Nanobody substitutions against a response regulator receiver protein

The target, a response regulator receiver protein: MAKILLVEDNEMNRDMLSRRLMRRGYEVSIAIDGESGLALVGTEKPDLILMDMSLPILDGWEVTRRLKANPLTQRIPVIALTAHAMSSDRDKAMEAGCDDYDTKPVELPRLLEKIEALLTMSASPSGEV

The starting nanobody, numbered sequentially rather than by an antibody scheme: QVQLQESGGGSVQAGGSLTLSCAASGYPISTLRMGWFRQAPGKENEGVAAIRAYGGYTTYADSVKGRFTISRDNAKDTVYLRMNSLKPEDTAIYYCASYSTDAETLESKLYWGQGTQVTVSS

All structures and binding outcomes here were computed from modeled complexes, and none was measured.

Step 1. The Y57I/L106G variant's predicted affinity sank far below that of the starting design, our first running best. Binder Y57 had rested against target K68, while L106, in CDR3, had nestled among target A85, Y101, T103 and R110. No reliable complex emerged. Glycine removes the side chain and loosens the backbone, so it may have cost the loop an anchor.

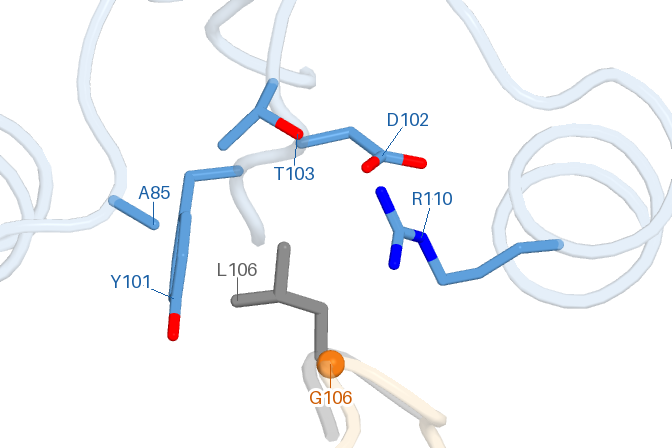
L106G near target A85, Y101, T103 and R110, with the old side chain gray, the new residue orange and target residues blue. Dashes in these pictures mark polar contacts in a single prediction; a bond that most other predictions lack is treated as absent in the text.

Step 2. The Y54I/Y99W/S108R/L110I variant was modeled as a far worse binder than the running best, and its placement was uncertain. Binder Y54 had touched target M94, and L110 had covered target T120 and M121. Binder Y99 and S108 had both hydrogen-bonded to target D100. Disturbing both partners of that aspartate may have mattered, though the four effects could not be separated.

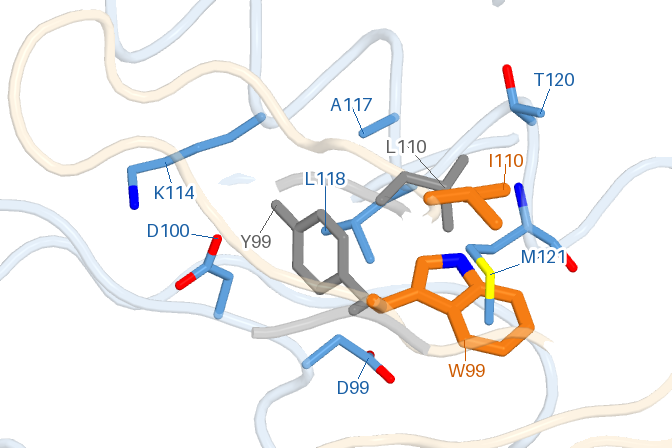
Y99W and L110I, laid onto the earlier pose, near target D100, A117, L118 and M121.

Step 3. Consider T101V/S108W, which sharply worsened predicted binding and left no dependable pose. Binder T101 and S108 had each offered a hydroxyl near target D100 and hydrogen-bonded to it. Valine keeps threonine's shape but lacks that hydroxyl, and tryptophan needs much more room than serine. Either lost polarity or crowding could have been responsible.

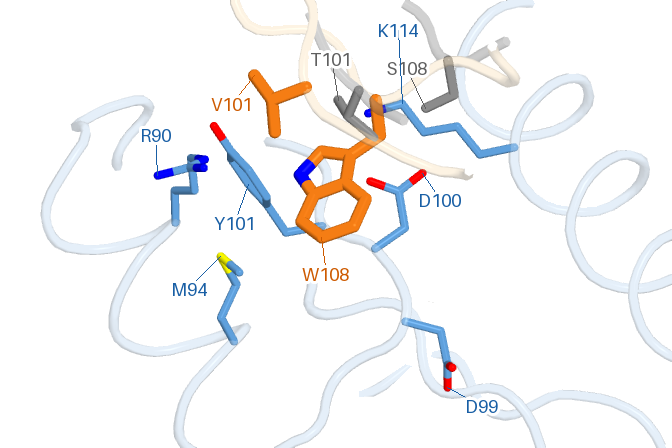
S108W and T101V near target D100, Y101 and K114.

Step 4. With Y99W/L110F in place, the binder was predicted to underperform the running best by a wide margin. Binder Y99 had combined its bond to target D100 with packing against target A117 and L118, and L110 had lain nearby on target M121. Two larger side chains may have overfilled this helix surface, but the model found no convincing arrangement to inspect.

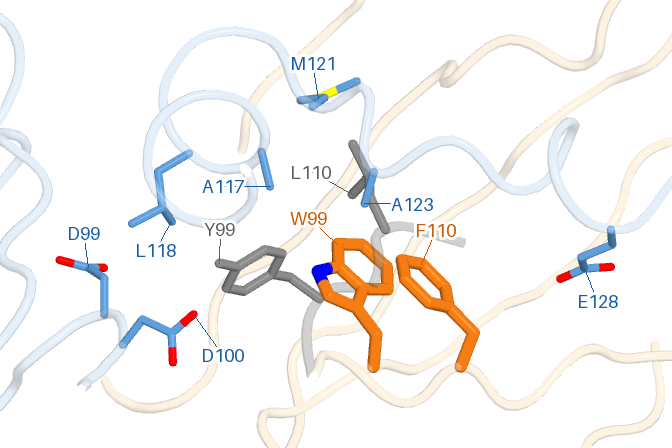
Y99W and L110F near target D100, A117, L118 and M121.

Step 5. The R33I/S108A variant's predicted engagement with the target intensified, and it became the running best. Binder position 33, in CDR1, gave up a salt bridge to target D99 but stayed against target M121, which binder A97 now also touched. Position 108 traded hydrogen bonds to target D100 and K114 for packing against target E113 and K114. Those polar bonds were evidently dispensable, perhaps because burying polar groups also costs them their water.

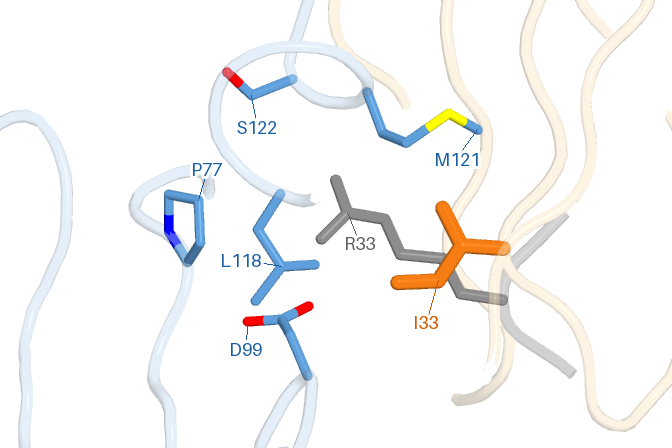
R33I near target D99, L118 and M121.

Step 6. Within the binder, the I33A/Y57R/T58N/A103V change greatly decreased expected affinity relative to the running best, with no trustworthy pose. Alanine shortened the side chain that had reached target M121. Arginine replaced a ring lying against target K68 and Q74, plausibly bringing positive charge too near target K68 and R75. Binder T58 had bonded to that R75 through its backbone, and A103 had only grazed target Y101.

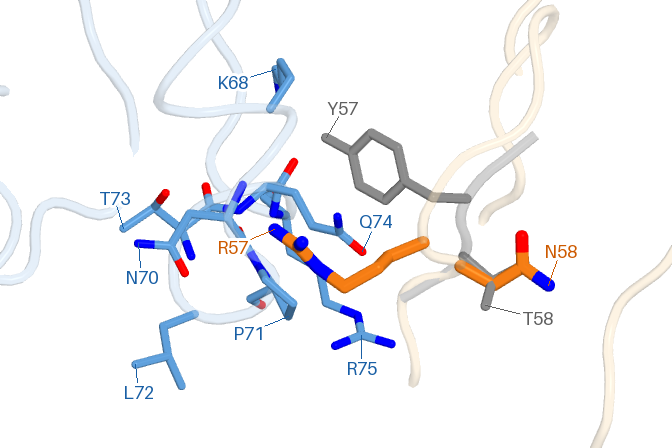
Y57R and T58N, laid onto the earlier pose, near target K68, Q74 and R75.

Step 7. The I33L/E107R variant's affinity probably fell below the running best. Binder L33 still met target M121, and position 107 exchanged an unfavorable like-charge pairing with target E113 for a salt bridge. Only a contact between binder Y99 and target M121 disappeared. The contacts, which looked promising, did not really explain the loss.

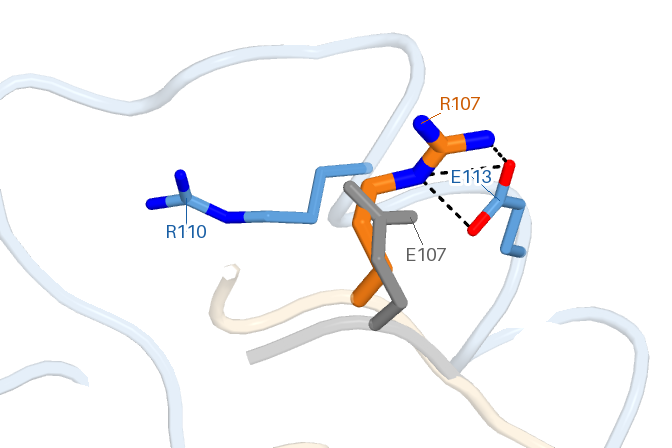
E107R beside target R110 and E113.

Step 8. The T31K/I33L/Y57I/A103F variant was modeled as a better binder than the running best, and replaced it. Binder F103 reached target S87 and R90, where alanine had scarcely touched the target at all. Binder I57 lay along target Q74 and R75, leaving target K68 to binder Y54, which also gained target A96. Binder L33 kept to target M121, and K31 made no lasting contact. The broader packing may have supplied the gain.

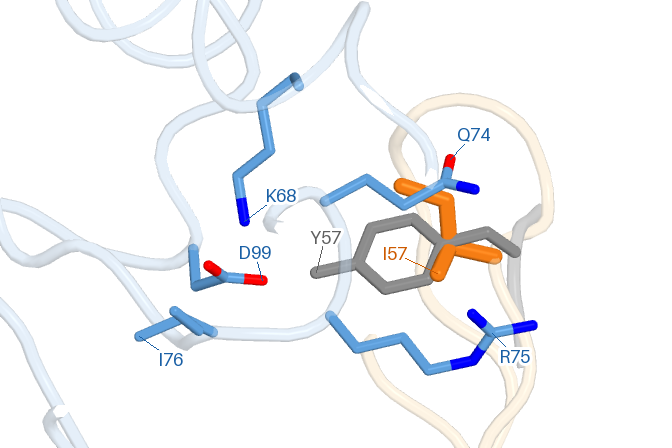
Y57I near target K68, Q74 and R75.

Step 9. Consider L33Y/S100L/D102N/E107R, which improved predicted binding and gave the new running best. Binder Y33 spanned target L118 as well as M121, and binder L110 gained target A117 and T120. Binder R107 again paired with target E113, while binder L100 and N102 had no persistent target contacts. Fuller coverage of the hydrophobic patch was a plausible cause. Since E107R had also appeared in the losing step 7, its salt bridge was no guarantee.

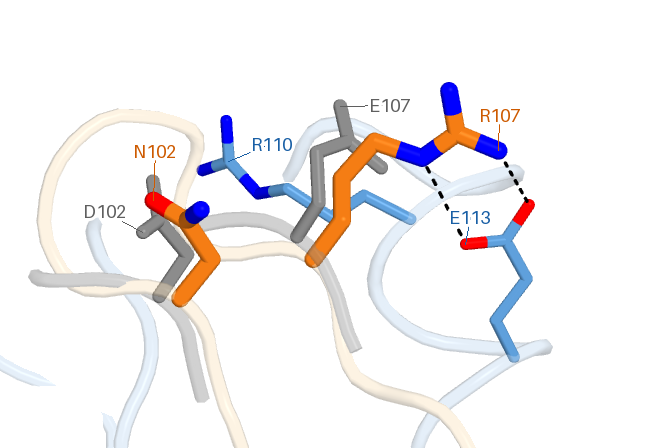
E107R and D102N, shown with target R110 and E113.

Step 10. With Y33A/L106M in place, the binder was predicted to underperform the running best. Binder M106 preserved leucine's contacts with target Y101, R110 and K114, and added target D102. Binder A33, however, lost target L118 and only brushed M121, and binder R52 lost its bond to the backbone of target Q74. The missing ring seemed a likelier cause than the methionine.

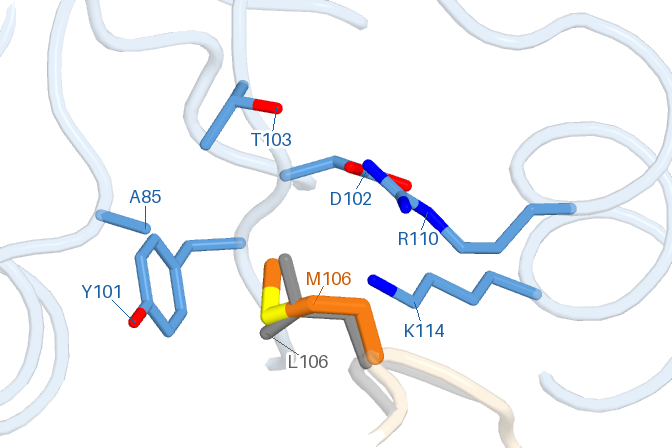
L106M near target Y101, D102, R110 and K114.

Step 11. The Y33R/F103A/L106G/R107E variant's predicted engagement faded severely against the running best, and no credible complex formed. Three binder positions reverted to their starting residues, giving up the rings against target L118 and R90 and the charge that complemented target E113. Glycine also removed the leucine lying on target Y101, as in step 1. Too many supports probably went at once.

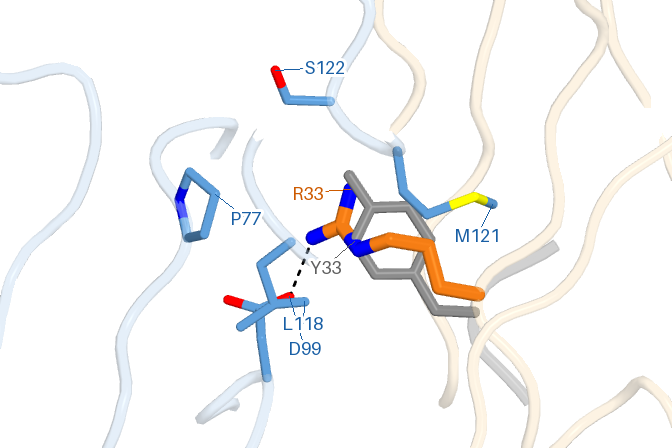
Y33R near target D99, L118 and M121.

Step 12. Within the binder, the Y33G/Y99K change greatly decreased modeled affinity relative to the running best. Binder K99 formed a salt bridge with target D100 and still reached target A117 and L118, but G33 had almost no hold on target M121. The new charge pair apparently could not make up for removing two aromatic rings from this patch.

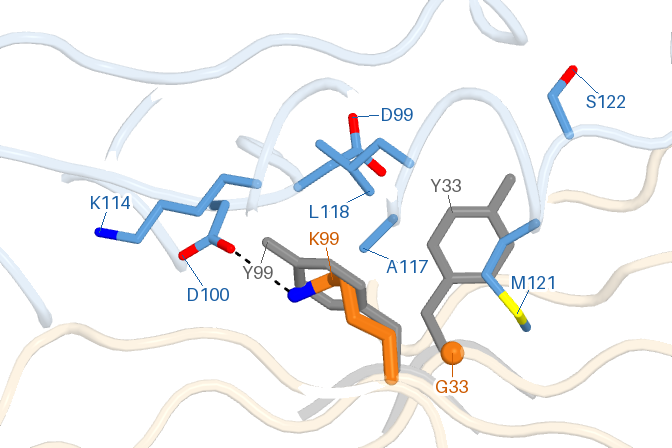
Y99K and Y33G near target D100, A117, L118 and M121.

Step 13. The G35H/Y54K/T59V/T101Q variant's predicted affinity dropped far below the running best, and its pose was unresolved. Binder Y54 had lain across target K68, E95, A96 and G97, where lysine would offer less flat surface and might repel K68. Histidine added bulk near target M121. Binder T59 had touched target R75, and T101 had bonded to target D100, so there were several suspects.

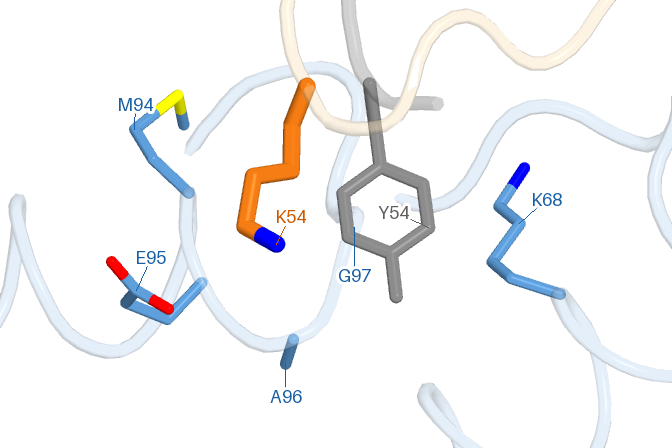
Y54K near target K68, E95, A96 and G97.

Step 14. The Y33W/R52I variant was modeled as a far worse binder than the running best, and its pose shifted. Binder R52, in CDR2, had formed a salt bridge with target D99 and hydrogen bonds to the backbone of target Q74 and R75. Isoleucine could supply none of these. Binder W33 kept target M121 but lost L118, so a larger ring brought no wider coverage.

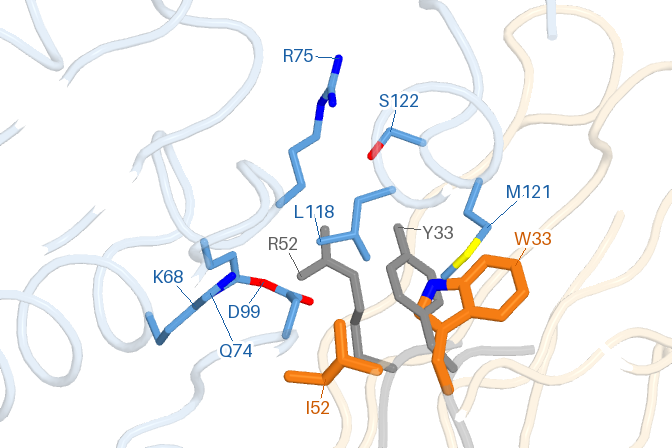
R52I and Y33W near target Q74, R75, D99 and M121.

Step 15. Consider A50Y/L110T, which markedly worsened predicted binding compared with the running best. Binder Y50 gained packing against target M121, but T110 let go of target A117, T120 and M121. Binder Y54 also slipped away from target K68, A96 and G97 toward M94. Threonine was probably too short and polar to stand in for leucine, although the added ring may also have nudged CDR2.

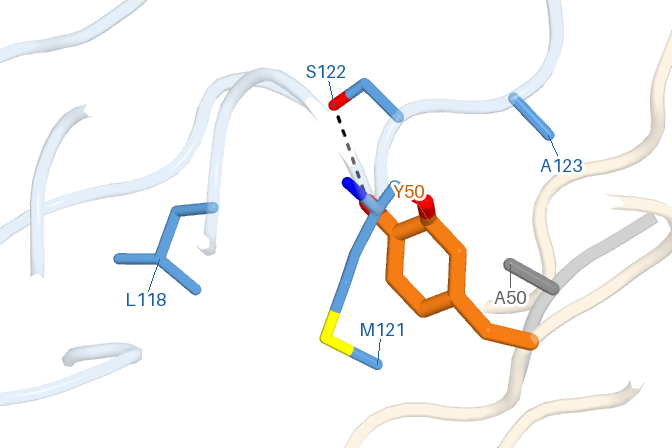
A50Y near target L118, M121 and S122.

Step 16. With R52F/T59Y/S98W/F103E in place, the binder was predicted to fall far short of the running best. Binder Y59 gained hydrogen bonds to target K68 and the backbone of Q74, but F52 merely leaned on target D99, without arginine's polar network. Binder W98 found no stable partner, and E103 only skimmed target R90 despite its opposite charge. As in step 14, losing R52 was a likely contributor.

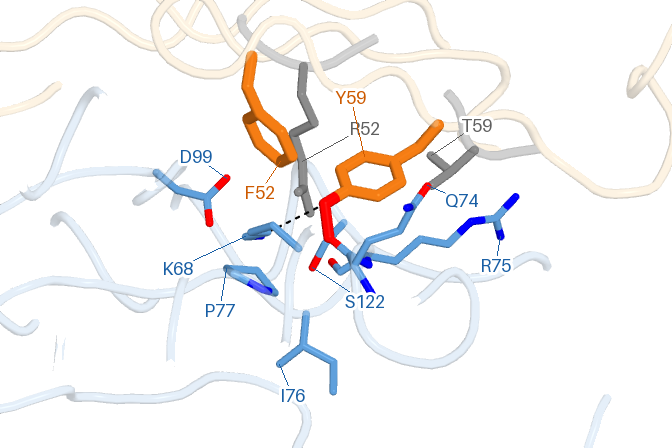
R52F and T59Y near target K68, Q74, R75 and D99.

Step 17. The T59Q/F103Q/L106Y/A108D variant's engagement with the target likely weakened relative to the running best. Binder Q59 added a hydrogen bond to the backbone of target S122. Yet positions 103, 106 and 108 all lost steady contact, releasing target R90, Y101 and R110, and binder T101 lost its bond to target D100. This stretch of CDR3 appeared to have peeled away.

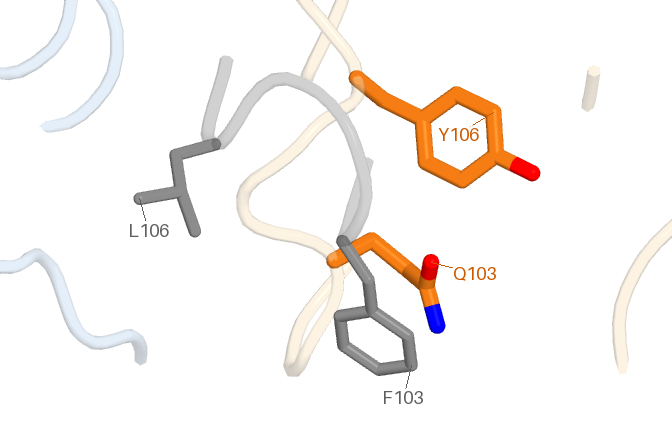
L106Y and F103Q, with the old binder laid onto the new pose and no target residue close enough to draw.

The overall best was the step 9 design, which carried T31K/R33Y/Y57I/S100L/D102N/A103F/E107R/S108A. It was predicted to bind far better than the start, with a confidently modeled interface.

Its sequence: QVQLQESGGGSVQAGGSLTLSCAASGYPISKLYMGWFRQAPGKENEGVAAIRAYGGITTYADSVKGRFTISRDNAKDTVYLRMNSLKPEDTAIYYCASYLTNFETLRAKLYWGQGTQVTVSS

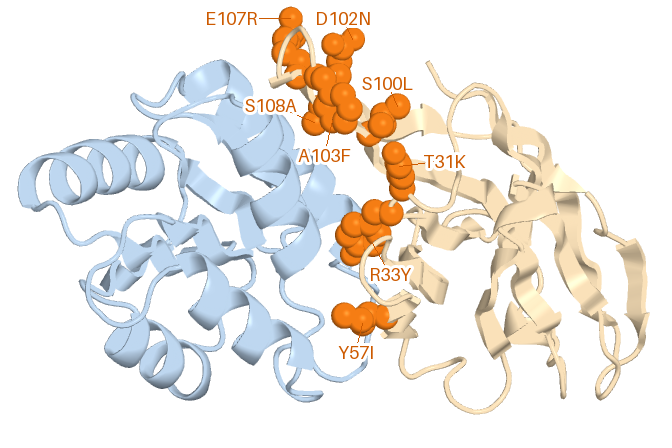
The final complex, with the target pale blue, the binder pale orange and side chains differing from the start as orange spheres.

So what did this target want? Because substitutions always came in groups, the answer remained an inference. The predictions favored hydrophobic cover over target A117, L118, T120 and M121, supplied by binder Y33, F37, Y99 and L110. They also favored precise polar partners for two target aspartates: binder R52 for D99 and the nearby backbone, and the hydroxyls of binder Y99 and T101 for D100.

Around that core, they favored binder rings at 54 and 103, against target K68 and R90 respectively, leucine at 106 against target Y101, and a small alanine at 108. Binder I57 and R107 fitted the best design, though each also appeared in a losing variant.

The predictions argued against alanine or glycine at binder position 33, glycine at 106, nonpolar replacements for R52, and replacing Y99 or L110. Above all, they discouraged giving up established packing for a new salt bridge or hydrogen bond.